# Side-chain replacements in a nanobody designed against thioredoxin

Target, thioredoxin from Marinobacterium rhizophilum: MSDQVNSVSDANFAQEVLASELPVVVDFWAPWCKPCEDVAPVVASLAQTYAGKVRFVKLNVDENPQITGEMGIRGLPTLMLLRDGEVVNTKVGALPAAQMTAWLDGRLAAG

Starting nanobody (VHH): QVQLQESGGGLVQPGGSLRLSCAASGTIVRIKVMGWYRQAPGKERELVASISRGGIIAYAESVEGRFTISRDNVKNTLYLQMNSLKPEDTAMYYCRDIDTDSWGQGTQVTVSS

The site spans two helical stretches of the target, around A14–A19 and Q66–M71, and the loop and strand at D84–V87. The nanobody meets it with all three CDR loops and some framework residues. Numbering is sequential along each chain and follows no antibody scheme.

All structures and binding effects here are computed, and none is measured. Each variant is built on and compared with the reference, the best design up to that point. Replacements are always in the binder.

## 1. S50L + D99M

S50 in CDR2 grazes target A14, and D99 in CDR3 grazes target A19. The variant ranks lower than the starting design. Its position on the target is uncertain, so new contacts cannot be assigned. Either larger side chain may crowd the helix.

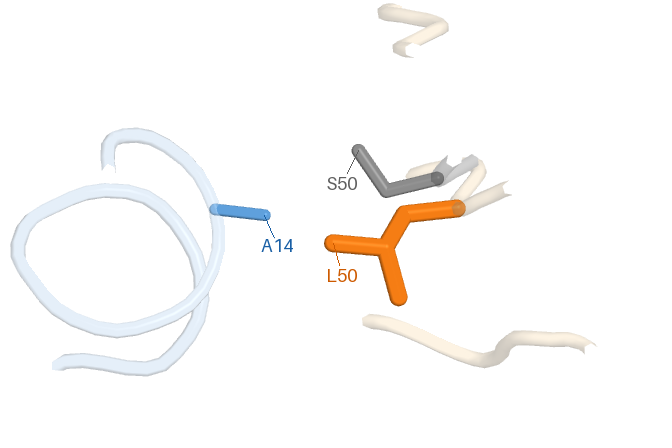
S50L beside target A14, with the old side chain gray, the new one orange and target residues blue. These views use one predicted model apiece and draw its polar contacts as dashes; some don't hold up in repeat predictions, and the text doesn't count them.

## 2. S52D + I57V

In CDR2, S52 hydrogen-bonds to the backbone of target G85, and the backbone of I57 bonds to target E70. These replacements are expected to hurt, and no reliable complex emerges. Aspartate cannot donate a hydrogen bond as serine does, and it may be repelled by this acidic region.

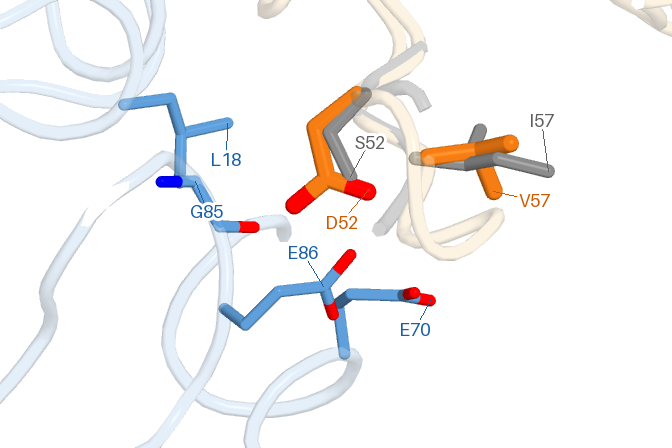
S52D + I57V laid onto the reference pose, near target L18, E70, G85 and E86.

## 3. Y59F + R96W

Y59 in CDR2 brushes target Q66, while R96 in CDR3 hydrogen-bonds to target Q15. The variant is less likely to bind, by the model, which cannot place it with confidence. Rigid tryptophan may be unable to reproduce arginine's bond, although the loss of the tyrosine hydroxyl could also matter.

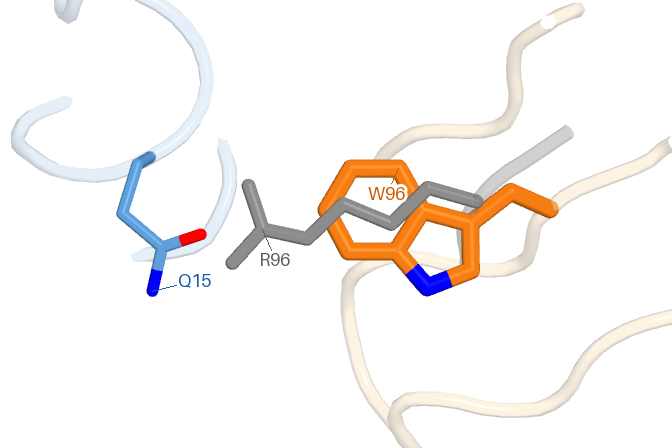
R96W beside target Q15.

## 4. K32R + G54T

K32 in CDR1 bonds to the backbone of target S20 and lies against target D84. G54 in CDR2 has no lasting partner. The variant scores below the reference, with its binding geometry unresolved. Arginine preserves the charge, so branched threonine straining the loop is one plausible cause.

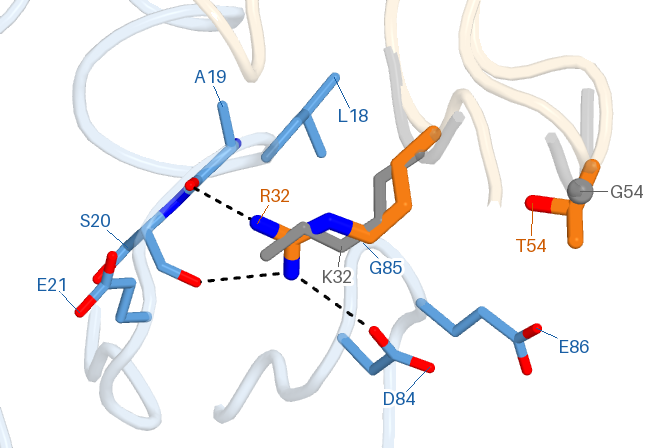
K32R + G54T near target S20, D84, G85 and E86.

## 5. I56D + R96P

I56 in CDR2 rests against target L18 and M71, and R96 bonds to target Q15. The pair is predicted to diminish binding and gives no dependable pose. Aspartate would put a charge on a hydrophobic patch, while proline removes the hydrogen-bonding side chain and may distort the base of CDR3.

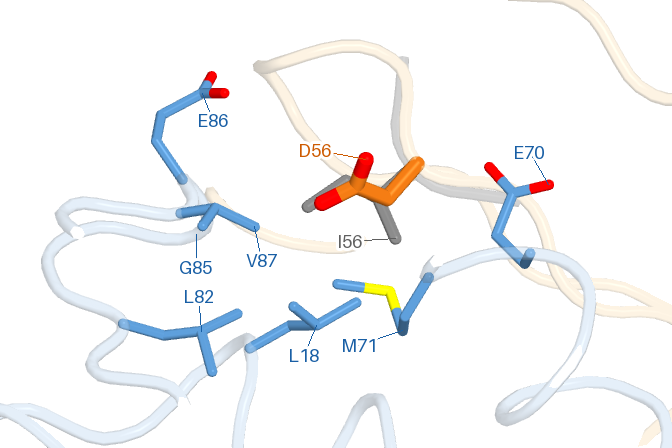
I56D laid onto the reference pose, near target L18, E70 and M71.

## 6. G54R + D99R

G54 makes no persistent contact, and D99 only skims target A19. The variant ranks level with the reference and is not kept.

R54 forms a salt bridge with target E86, while R99 remains marginal. Elsewhere, V33 loses target A19, and framework residues L47 and E64 lose target A11 and Q66, respectively. These losses may cancel the benefit of the charge pair.

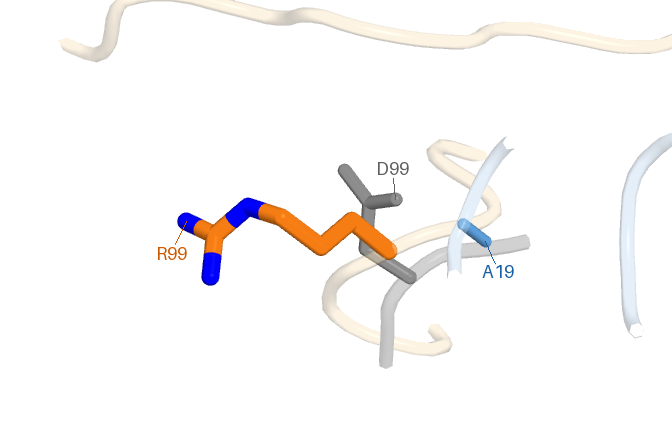
D99R beside target A19.

## 7. S52F + I57Y

S52 bonds to the backbone of target G85, and I57 uses its own backbone to reach target E70. With aromatic rings at both positions, the variant ranks lower and cannot be reliably placed. As in variant 2, the serine hydroxyl is gone, which suggests that its bond matters, though both variants also alter position 57.

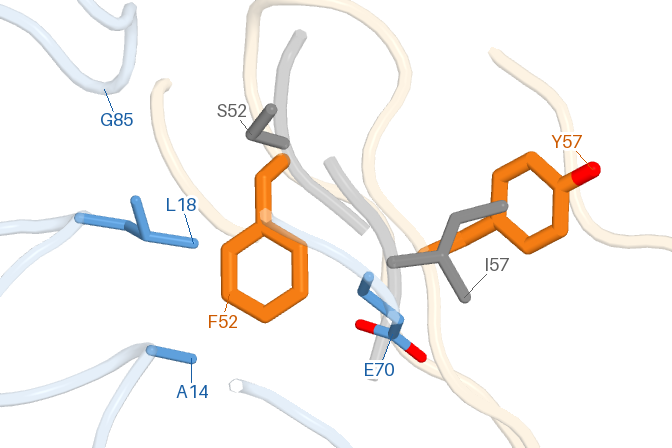
S52F + I57Y near target L18, E70 and G85.

## 8. G55K + A58V

In CDR2, G55 lies at the margin of target E70, and A58 sits against target I67. The variant scores above the starting design and becomes the reference.

K55 still only grazes E70, and V58 lightly touches target D10, Q66 and I67. The clearer changes are nearby: S52 settles against target G85, R53 forms a salt bridge with target E86, and the Y59 backbone bonds to Q66. L47 loses target A11, and E64 loses its bond to Q66. The gain may reflect a reseating of CDR2, but neither replacement can be credited alone.

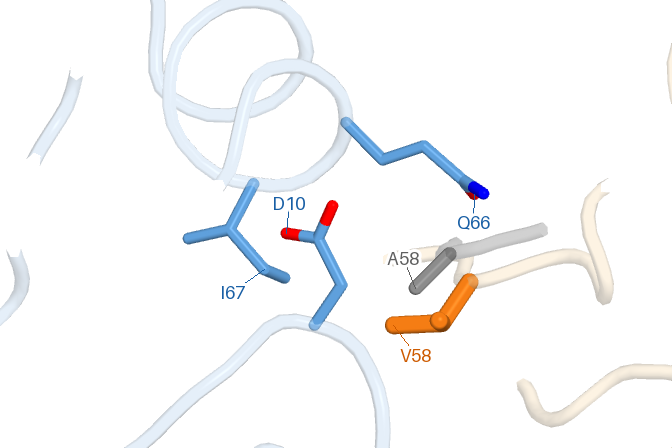
A58V near target D10, Q66 and I67.

## 9. V33I + G54A

V33 in CDR1 nestles against target L18 and A19, and G54 skirts target G85 and E86. The variant is much less likely to bind, by the model, and its orientation is uncertain. Each replacement adds just one carbon, suggesting that at least one position has little tolerance for a change in shape.

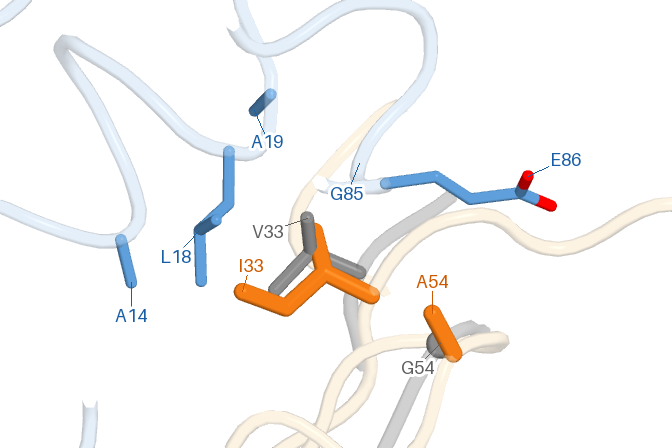
V33I + G54A near target L18, A19, G85 and E86.

## 10. I98M + D99N

In the reference CDR3, I98 leans on target Q15, and D99 has only glancing contact with target A19. The pair is predicted to boost binding greatly and is carried forward.

M98 covers target A14 and Q15. N99 sits against A19 and hydrogen-bonds to its backbone, while K32 trades a salt bridge with target E21 for one with target D84. Asparagine's amide can donate a bond to a backbone carbonyl, which aspartate cannot, and it removes a negative charge near an acidic surface. This is a plausible explanation, though D99N is not tested alone.

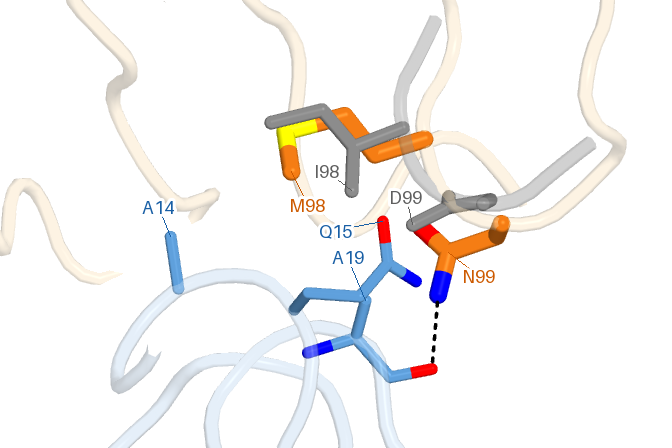
I98M + D99N against target A14, Q15 and A19.

## 11. I56K + V58S

I56 covers target L18 and M71, and V58 lightly meets target D10, A14, Q66 and I67. The variant ranks far lower, with no trustworthy arrangement on the target. Both replacements trade hydrophobic side chains for polar ones. Together with variant 5, this suggests that the L18/M71 patch disfavors charge of either sign.

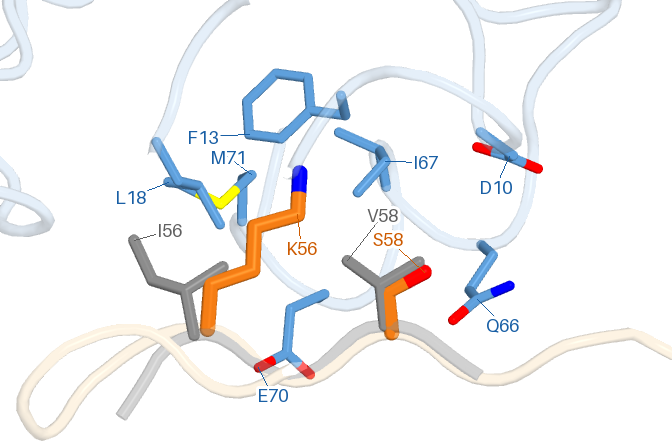
I56K + V58S laid onto the reference pose, near target L18, I67 and M71.

## 12. R53Q + G54R

R53 pairs with target E86, and G54 now makes a backbone-to-backbone hydrogen bond with target G85. The change is expected to hurt considerably.

Q53 finds no stable partner, and R54 rests on E86 without a salt bridge or the backbone bond. S52 loses its packing against G85, and N99 loses its bond to target A19. R54 appears in variant 6 without a net penalty, but that earlier reference has no backbone bond at position 54 to lose.

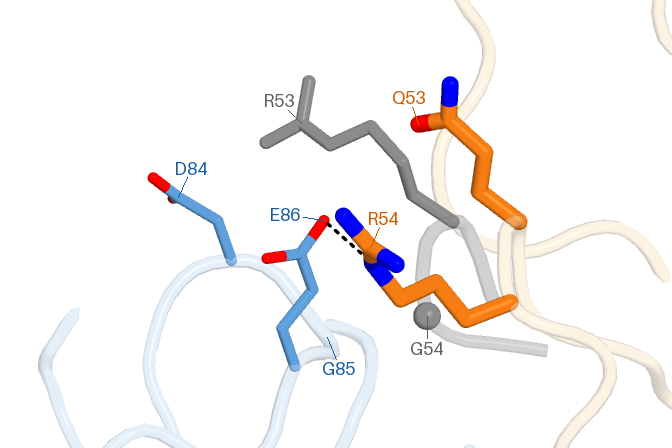
R53Q + G54R near target D84, G85 and E86.

## 13. V33T + R53K

V33 contacts target L18 and A19, and R53 forms the salt bridge with target E86. The variant scores about even with the reference, which stays in place.

T33 keeps both contacts and adds a hydrogen bond to the L18 backbone. K53 retains the salt bridge, and S52 gains contact with L18. Preserving shape at 33 and charge at 53 appears to be tolerated, but the extra bond brings no net predicted gain.

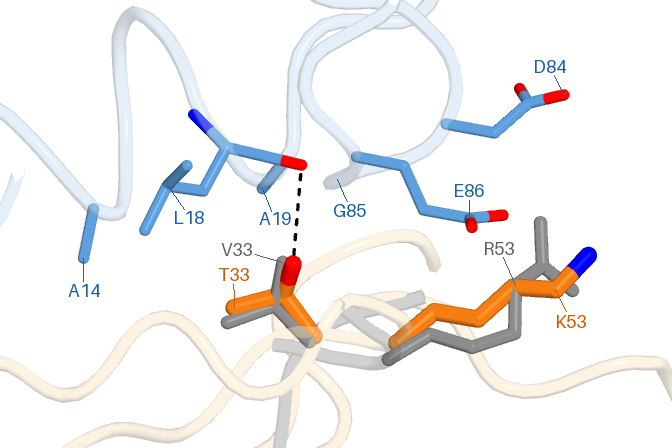
V33T + R53K near target L18, A19 and E86.

## 14. G54A + Y59I

G54 bonds to the backbone of target G85, and the Y59 backbone bonds to target Q66. The variant scores far below the reference.

I59 preserves its bond and V58 gains contact with target A14, but A54 lies against target E86 and no longer bonds to G85. Glycine may permit a backbone conformation that alanine resists, although losing the tyrosine ring could contribute.

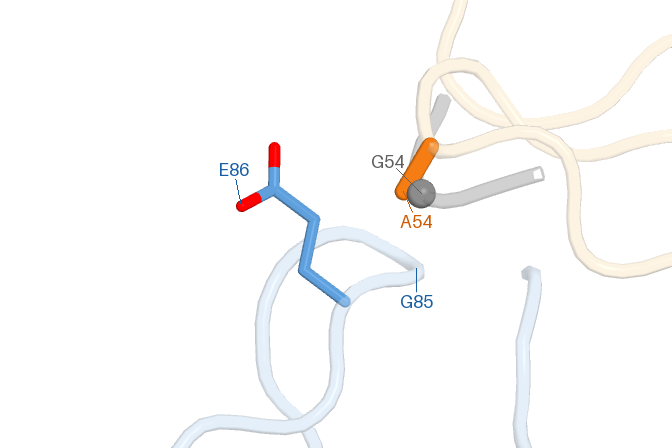
G54A beside target G85 and E86.

## 15. G54P + R96M

G54 and R96 hydrogen-bond to target G85 and Q15, respectively. Their replacement is predicted to diminish binding sharply, leaving the complex poorly defined. Proline restricts the backbone and lacks an amide hydrogen, and methionine lacks arginine's donor groups, so both bonds are probably at risk.

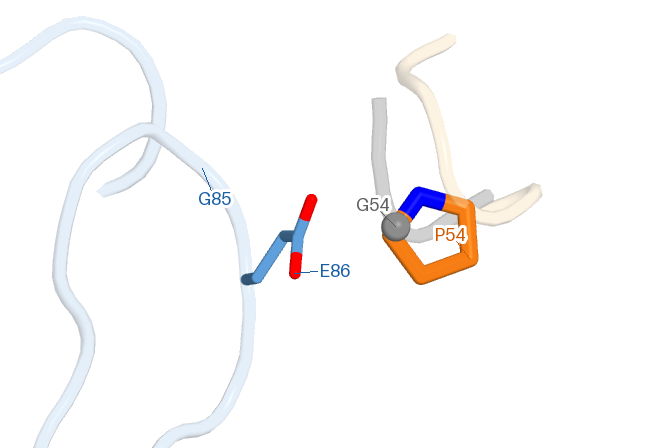
G54P beside target G85 and E86.

## 16. R53L + M98I

R53 pairs with target E86, and M98 lies over target A14 and Q15. The variant ranks lower than the reference.

The restored I98 contacts A14, Q15 and also target A19. L53 only brushes target D84, G85 and E86. Leucine probably gives up the salt bridge without gaining useful packing on this polar surface.

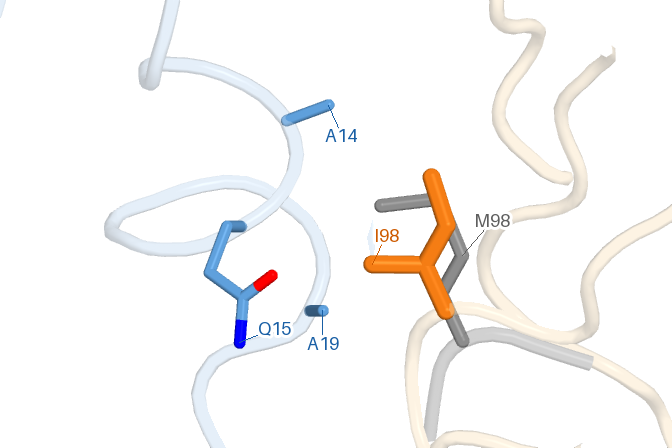
M98I against target A14, Q15 and A19.

## 17. I57Y + Y59N

I57 and Y59 bond through their backbones to target E70 and Q66, respectively. By the model, the variant is far less likely to bind, and no clear binding mode is found. Either new residue could in principle keep its backbone bond, so these contacts do not explain the result. The original side chains may help support CDR2.

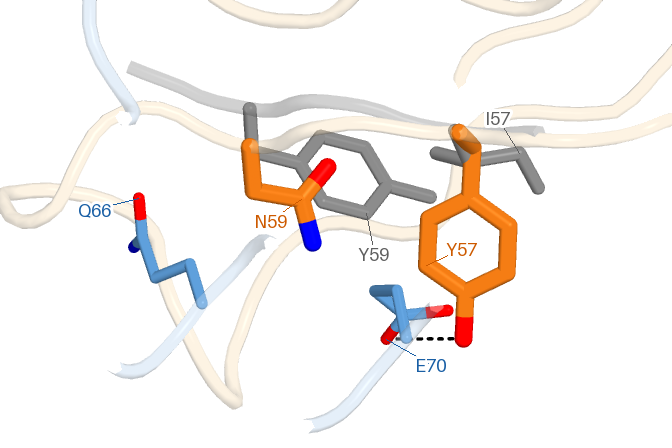
I57Y + Y59N near target Q66 and E70.

## 18. R53P + M98I

R53 supplies the salt bridge to target E86, and M98 contacts target A14 and Q15. The pair is expected to help, and the variant becomes the reference.

P53 rests on target G85, I98 spans target A14, Q15 and A19, and S52 gains contact with target L18. The E86 salt bridge is lost, as are K32's contacts with target D84 and Y59's bond to target Q66. This variant differs from variant 16 only at position 53, so proline is favored over leucine there. It may hold the turn in a shape that suits G85.

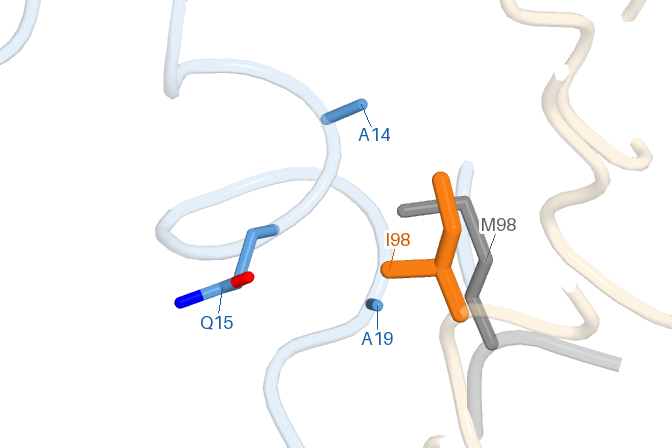
M98I near target A14, Q15 and A19.

## The resulting design

Variant 18 is the best overall. It carries R53P + G55K + A58V + D99N, ranks far higher than the starting design and has a confidently modelled interface.

Final nanobody: QVQLQESGGGLVQPGGSLRLSCAASGTIVRIKVMGWYRQAPGKERELVASISPGKIIVYAESVEGRFTISRDNVKNTLYLQMNSLKPEDTAMYYCRDINTDSWGQGTQVTVSS

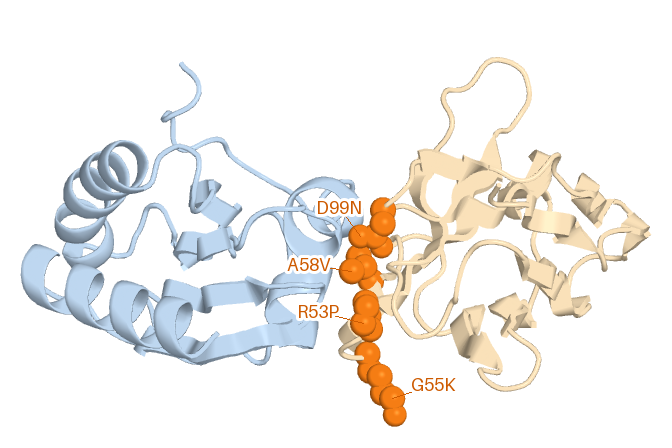
The final complex, with the target pale blue, the binder pale orange and side chains that differ from the start as orange spheres.

## What this target wants from a binder

The predictions favor hydrophobic side chains of moderate size against the target helices: V33 on L18 and A19, I56 on L18 and M71, V58 on I67, and I98 on A14, Q15 and A19. Threonine at 33 and methionine at 98 also appear acceptable.

At target G85, they favor a compact turn of S52, P53 and G54, with the serine and glycine bonding to the target backbone. A salt bridge to target E86 is dispensable when proline occupies 53. The other polar contacts link R96 to target Q15, the N99 amide to the target A19 backbone, the I57 backbone to target E70, and framework E64 to target Q66.

The predictions argue against charge at 56, acidic or bulky residues at 52, and replacing I57 or R96. They also disfavor any side chain at 54 once its backbone bond has formed. Because every variant carries paired replacements, these preferences for single positions remain inferences.